# Designing a nanobody against an Aggregatilinea response regulator

The target is a response regulator from Aggregatilinea, possibly just one domain of the full protein.

Target sequence: MPKILVVEDDGDLLYLYGTVLTRRGYGIEPVKRSADALLHLTNEPFDLIILDIGMPDISGLRILEFTHGDARLKQIPVIVVSANEQNASSARAWGVQHFFVKPVKMQDLVTLVDRLLQSSGGETGQT

The binder is a nanobody, with residues numbered sequentially along the chain rather than by an antibody scheme.

Starting design: DVQLQASGGGSVQAGGSLRLSCVASQNVSRMEFMGWYRQVPGSQRERVALIAEDLTYYAGSVEGRFTISRDNAKNSIYLQMNNLKPEDSAVYYCRAGAKGSYWGQGTQVTVSS

Co-folded model of the target and the binder:
């Protein structure tokens, strides 16, 4: 069962993400603070990180810096969500390939999560 | 800032219906989510229903009886409450989630047996 770390400081939005993704059959570790996210990343494996932060939020930067600087963790795909579209290039500088501008359509998020986790075996067939 | 104005509360007999409205001062389509909460004196507010873009959530105690909806043209969300029970009596609040938490004033719902 793929396991997803979801970092979001609003408890209601975090609950909504968790509900949607659990219904898709994923394991969810919900966290509100960057310190808790870093602790979980140190102690257990994840297949995907969903990071709901504003850029240049220092807590978001710490998580991205931490994962990018670790050979094991940098292989984990990261989806960043942000209210500010202008942060997309900054997120790409930390190796983030997937960026949503809030408000996020939950079906679009689920579709991307499914694609990333169902194709973790190296889907390369695009022309 | 987002300002929220909730209305539509009142008194009804058990089994009755009410429709709550919440009007926002900004486009509701720009909110990450909106929701309805309720509070009985002496208790914490509880989550009743949430609506995001294409998704809704309901507390188990109201699922099948309550429906949350959004009307972008009127900058409003609604809570249709059917088959009301005395335990649904509370002050109902709407909330908008954005960068920050915005709450409306409460509207009283009273359900008599």
């Amino acid at each position: 069962m793929p396991k997803i770390l979801v970092v979001e400081d609003d408890g209601d939005l975090l609950y909504l993400y968790g509900t949607v993704l659990t219904r898709r059959g994923y394991g969810i570790e919900p966290v509100k603070r960057s310190a808790d996210a870093l602790l979980h990343l140190t102690n257990e494996p994840f297949d995907l990180i969903i990071l709901d932060i504003g850029m240049p939020d220092i807590s978001g930067l710490r998580i991205l810096e931490f994962t990018h600087g670790d050979a094991r963790l940098k292989q984990i795909p990261v989806i960043v969500v942000s209210a500010n579209e202008q942060n997309a290039s900054s997120a790409r500088a930390w190796g983030v390939q997937h960026f949503f501008v809030k408000p996020v359509k939950m079906q679009d998020l689920v579709t991307l999560v499914d694609r990333l986790l169902q194709s973790s075996g190296g889907e390369t067939g695009q022309t | 800032d987002v300002q929220l104005q909730a209305s539509g509360g009142g008194s009804v007999q058990a089994g009755g219906s009410l429709r709550l409205s919440c009007v926002a001062s900004q486009n509701v389509s720009r909110m990450e989510f909106m929701g309805w909460y309720r509070q009985v004196p002496g208790s914490q507010r509880e989550r009743v229903a949430l609506i995001a873009e294409d998704l809704t959530y309901y507390a188990g105690s109201v699922e099948g009886r309550f429906t949350i909806s959004r009307d972008n043209a009127k900058n409003s969300i609604y809570l249709q409450m059917n088959n009301l029970k005395p335990e649904d009596s509370a002050v109902y609040y709407c909330r908008a989630g954005a960068k920050g938490s915005y709450w409306g004033q409460g509207t009283q719902v009273t359900v008599s047996s």

The target's site combines helix residues G11, D12, L13, Y15, L16, T19, V20, R23, M106 and Q107 with loop residues D10, K102, P103 and K105. The nanobody meets it with all three CDR loops and with framework residues Y37 and R47. Each step makes one or more swaps in the parent, the best design so far, and is judged against it. All structures and binding effects here are computed, not measured in a laboratory.

## Step 1: L to Y at position 50

Tyrosine is predicted to impair binding. The parent's L50, in CDR2, only grazes the target's D12, and with Y50 no reliable complex emerges. A large ring may not fit here. The parent stays.

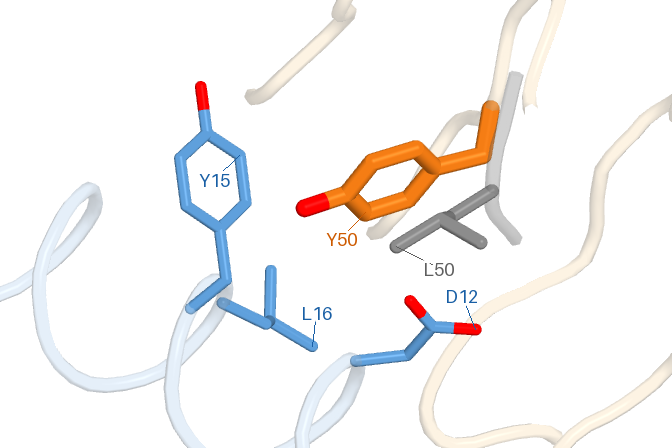
L to Y at position 50 near target D12, Y15 and L16, with the old side chain gray, the new one orange and target residues blue. In every panel, a dashed line is a polar contact in that particular model; a bond that most other predictions lack is treated as absent in the text.

## Step 2: L to H at position 50

Predicted affinity falls, and L50 is kept. Histidine also leaves the binder's placement uncertain, so leucine may matter more than its faint contact with target D12 suggests.

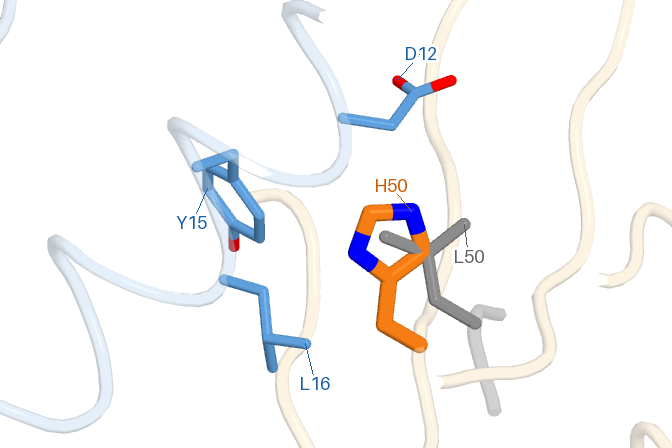
L to H at position 50, with target D12, Y15 and L16.

## Step 3: E to D at position 32

The modelled interaction gets stronger. In CDR1, E32 packs against the target's L13 and K102 and forms a salt bridge with K102, but also lies near the target's acidic E8 and D52. Aspartate, one carbon shorter, keeps the useful contacts without that close approach, which probably eases repulsion. This design becomes the parent.

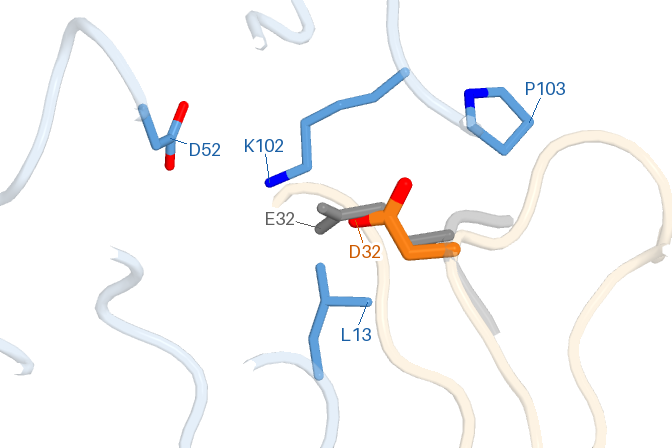
E to D at position 32, with target L13, D52, K102 and P103.

## Step 4: D to S at position 54, Y to N at position 57, R to L at position 95

The calculation strongly disfavors this set, and it is dropped. In the parent, D54 hydrogen-bonds to the backbone of target Q107, Y57 rests on target Y15, and R95 forms salt bridges with target D10 and D12. The variant has no dependable pose. Losing the arginine's charge is a plausible cause, but the swaps cannot be separated.

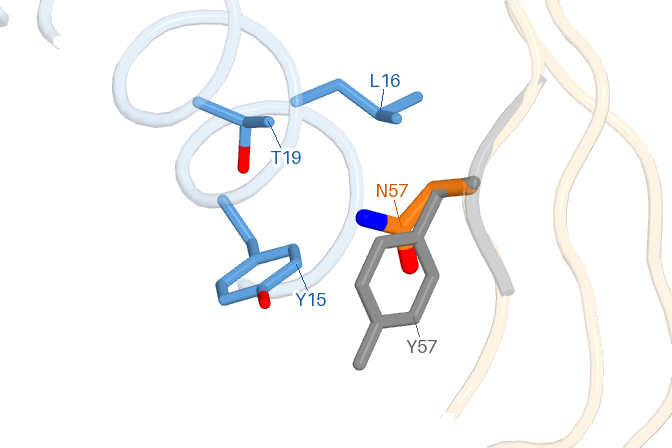
Y to N at position 57, overlaid on the parent's pose, with target Y15, L16 and T19.

## Step 5: D to L at position 32, L to G at position 50, E to D at position 53

This variant is expected to be a much weaker binder, and the model cannot place it with confidence. The swaps remove the acid that pairs with target K102, strip away L50, which now packs on target L16, and shorten E53, which lies against target K105. Any could contribute, and none is kept.

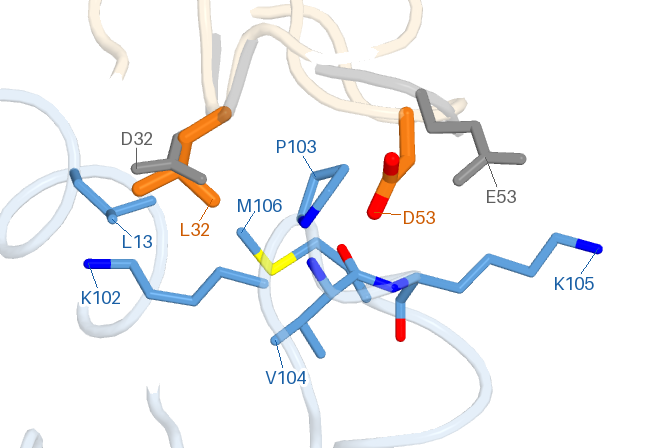
D to L at position 32 and E to D at position 53, overlaid on the parent's pose, with target L13 and K102 through M106.

## Step 6: R to Y at position 95

Predicted affinity drops sharply. R95, in CDR3, pairs with both D10 and D12 of the target, and an uncharged tyrosine cannot replace those salt bridges. This swap alone leaves no trustworthy complex, suggesting that the arginine anchors the interface. R95 stays.

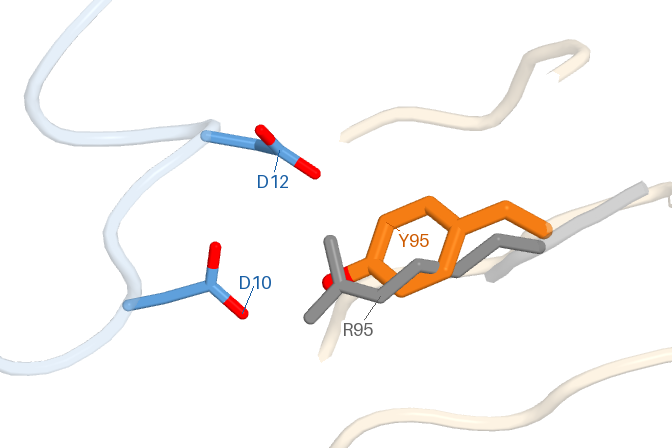
R to Y at position 95, overlaid on the parent's pose, with target D10 and D12.

## Step 7: S to N at position 29

Predicted binding is essentially unchanged. Serine and asparagine at this CDR1 position both just brush the target's P103, so there is apparently little to gain or lose. The parent keeps S29.

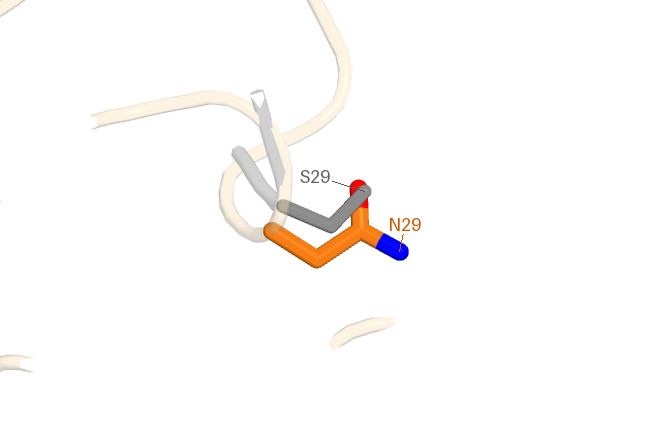
S to N at position 29, with no target residue near enough to draw.

## Step 8: F to H at position 33, A to P at position 52, D to Y at position 54

Together these swaps are predicted to impair binding severely, and they are discarded. The parent's F33 covers target D10, D12, L13 and L16, its A52 grazes target L16, and its D54 bonds to the target's Q107 backbone. No convincing pose remains. Histidine is more polar than phenylalanine and proline constrains a loop, but no single swap can be blamed.

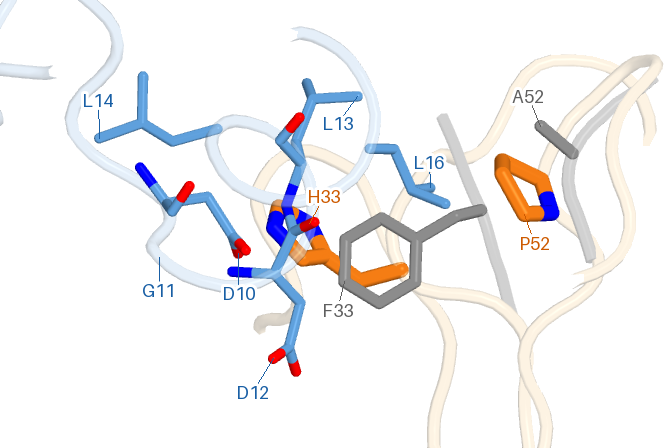
F to H at position 33 and A to P at position 52, overlaid on the parent's pose, with target D10 through L14 and L16.

## Step 9: F to V at position 33, R to K at position 95, K to W at position 99

The modelled interaction gets far weaker, with no well-defined pose, so the parent stands. Valine offers less surface than the F33 ring. Lysine keeps the charge of R95 but lacks its forked tip, which suits two target aspartates. Tryptophan adds bulk where K99 touches target A83. Their separate effects are unknown.

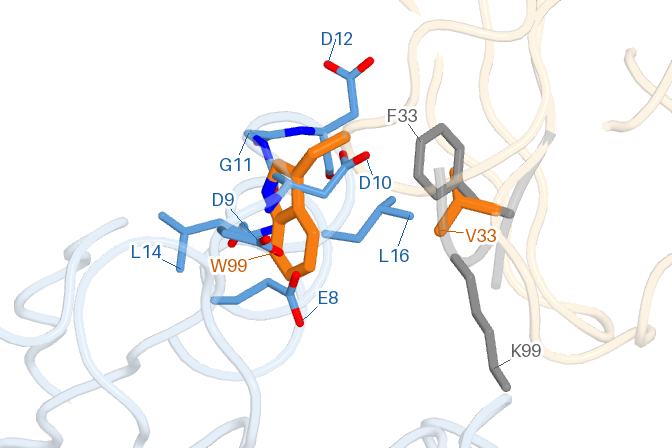
F to V at position 33 and K to W at position 99, overlaid on the parent's pose, with target E8 through D12, L14 and L16.

## Step 10: L to K at position 50

Lysine is heavily disfavored by the calculation and is not kept. It puts a charge where L50 makes a nonpolar contact with target L16, and the complex can no longer be modelled reliably. With the tyrosine and histidine results, this suggests a spot suited to leucine's shape and hydrophobicity.

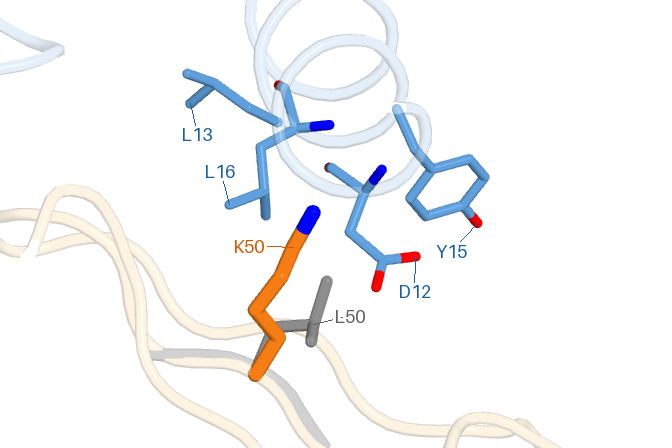
L to K at position 50, overlaid on the parent's pose, with target D12, L13, Y15 and L16.

## Step 11: S to I at position 29

Predicted affinity holds about level. Isoleucine, like serine, only skims the target's P103, so added hydrophobic bulk seems to find nothing to pack against. The parent is unchanged.

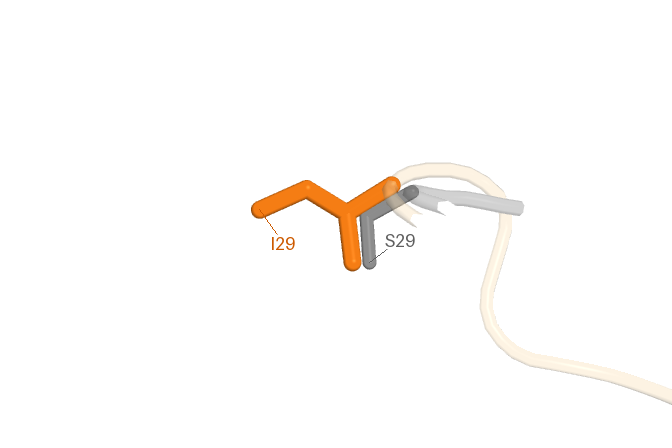
S to I at position 29, with no target residue within drawing range.

## Step 12: Y to V at position 57

Predicted affinity rises substantially. The parent's Y57, in CDR2, packs only on the target's Y15, whereas V57 meets Y15, L16 and T19. The smaller side chain touches more residues, probably because its compact, branched shape nestles against the helix. This design is the new parent.

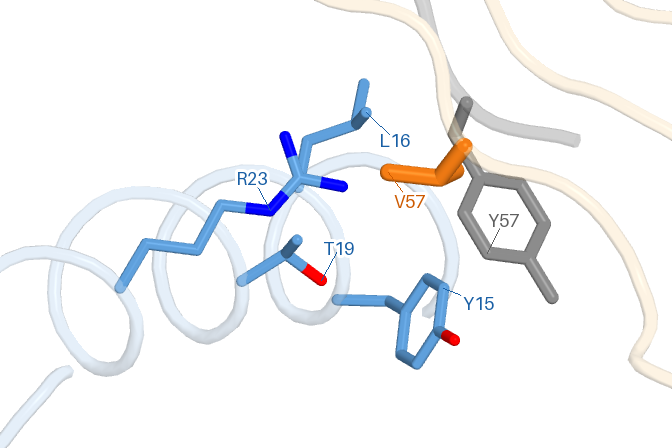
Y to V at position 57, with target Y15, L16, T19 and R23.

## Step 13: D to E at position 32

Restoring glutamate is predicted to impair binding, so D32 stays. E32 keeps the salt bridge to target K102 but loses the packing on target L13. The close approach to target acids seen in step 3 does not reappear, so the shorter side chain's advantage may involve fit as well as repulsion.

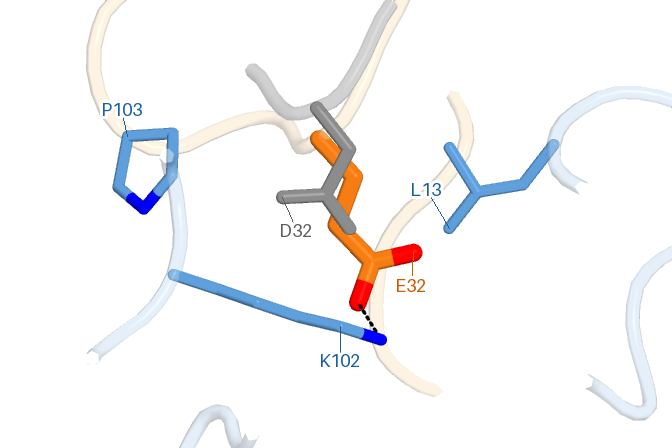
D to E at position 32, with target L13, K102 and P103.

## Step 14: D to R at position 32, E to I at position 53, L to R at position 55

The result is expected to be a far weaker binder and is set aside. R32 replaces the salt bridge to target K102 with a like-charge encounter. I53 packs on target P103, V104 and K105, while R55 trades target L16 for V20, keeps M106 and hydrogen-bonds to Q107. The binder's F33 and L50 also lose target L16. Repulsion and lost packing may outweigh the new contacts, though no swap is isolated.

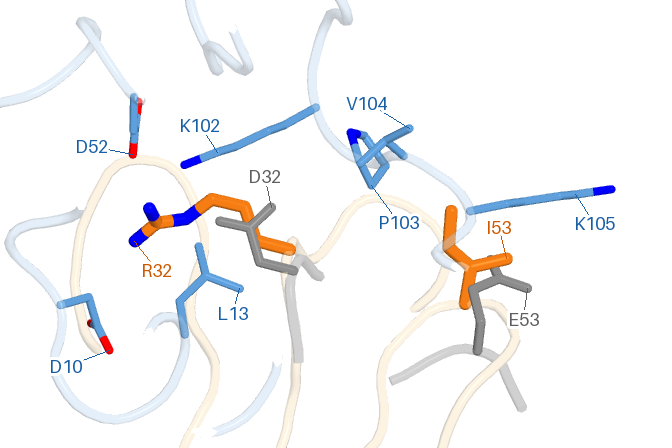
D to R at position 32 and E to I at position 53, with target D10, L13, D52 and K102 through K105.

## Step 15: F to L at position 33

The modelled interaction weakens greatly. Leucine retains target D12 and L13 but no longer reaches D10 or L16. Elsewhere, the binder's D32 loses target L13 and its L50 loses target L16, although its L55 gains target V20. The broad ring seems to seat its neighbors too, and F33 is kept.

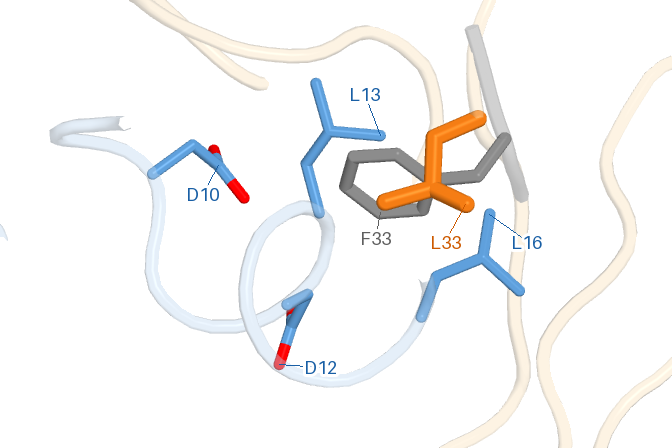
F to L at position 33, with target D10, D12, L13 and L16.

## Step 16: V to I at position 28, L to Y at position 55, G to K at position 97

The calculation favors this combination. Binder position 28 makes no steady target contact before or after. In CDR2, Y55 keeps leucine's contact with target M106, exchanges L16 for V20 and adds a hydrogen bond to R23. In CDR3, K97 packs on the acidic target D10, where glycine had no lasting contact. Either new interaction could help, but the credit cannot be divided. All three swaps enter the parent.

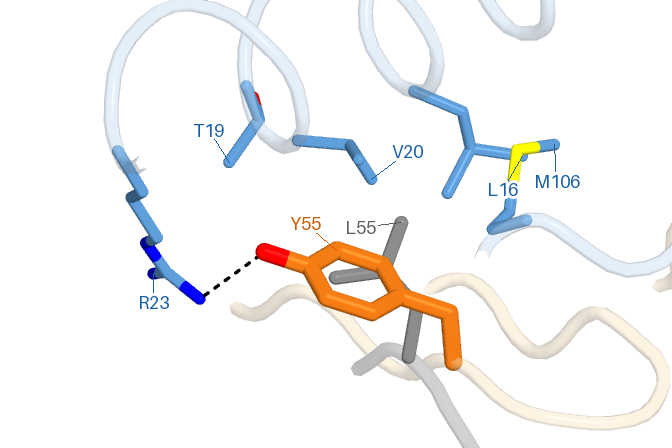
L to Y at position 55, with target L16, T19, V20, R23 and M106.

## Step 17: Y to G at position 58

Binding is predicted to stay much the same. The binder's Y58 gives up only a glancing contact with target Y15, while its Y55 gains packing on target R23. The ring at 58 appears to contribute little, and the parent is retained.

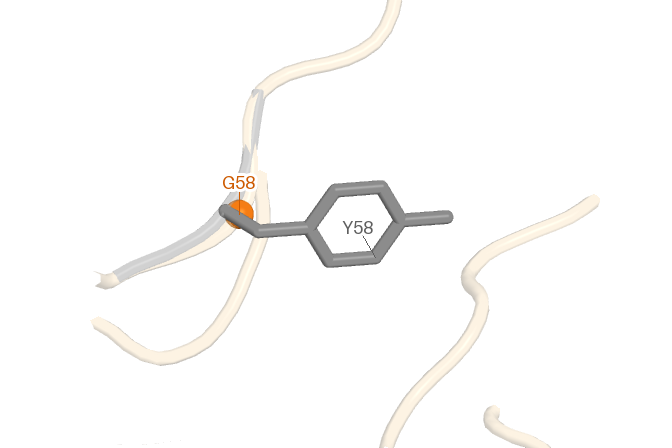
Y to G at position 58, with no target residue close enough to show.

## Step 18: D to Y at position 54

Predicted affinity falls. The parent's D54 packs on target K105 and M106 and hydrogen-bonds to the backbone of M106 and Q107, whereas Y54 makes only a hydrogen bond to Q107. The binder's E53 picks up the M106 backbone and its Y55 engages Q107, but the Y55 bond to target R23 and the D32 salt bridge to target K102 disappear. The bulky ring probably shifts the interface. D54 stays.

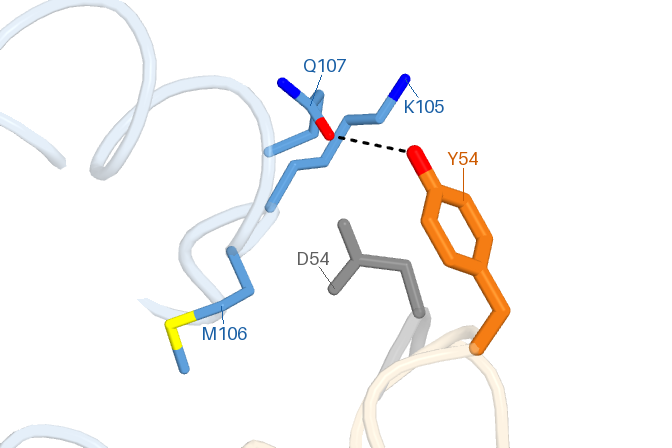
D to Y at position 54, with target K105, M106 and Q107.

## The final design

The best design is the one from step 16. It carries V to I at position 28, E to D at position 32, L to Y at position 55, Y to V at position 57 and G to K at position 97. Its interface is modelled with confidence, and it is expected to bind far more strongly than the starting design.

Final sequence: DVQLQASGGGSVQAGGSLRLSCVASQNISRMDFMGWYRQVPGSQRERVALIAEDYTVYAGSVEGRFTISRDNAKNSIYLQMNNLKPEDSAVYYCRAKAKGSYWGQGTQVTVSS

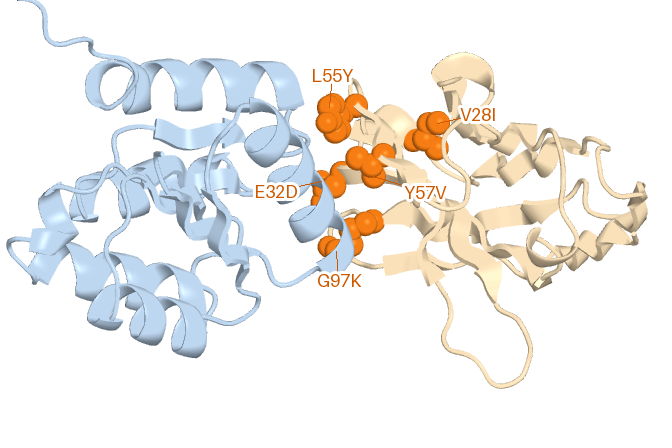
The whole final complex, with the target pale blue, the binder pale orange and side chains that differ from the start as orange spheres.

## What this target wants from a binder

The predictions favor positive and polar groups around the target's D10 and D12. The binder's R95 bridges both, its R47 and Y37 engage D12 (neither was varied), and its K97 lies against D10. Toward the target's K102 and the K105 to Q107 stretch, they favor short acids, with aspartate at binder positions 32 and 54.

Along the target's helix from L13 to V20, the calculation prefers well-fitted nonpolar side chains on the binder: phenylalanine at 33, leucine at 50 and compact valine at 57. Tyrosine at 55 reaches target R23, though its benefit was never isolated. Binder positions 29 and 58 seem to matter little.

The predictions argue against shrinking the binder's F33, replacing its R95, putting a ring or a positive charge at 50, lengthening the acid at 32, or placing tyrosine at 54. A positive charge facing the target's K102 also looks unfavorable, although it was tried only alongside other swaps.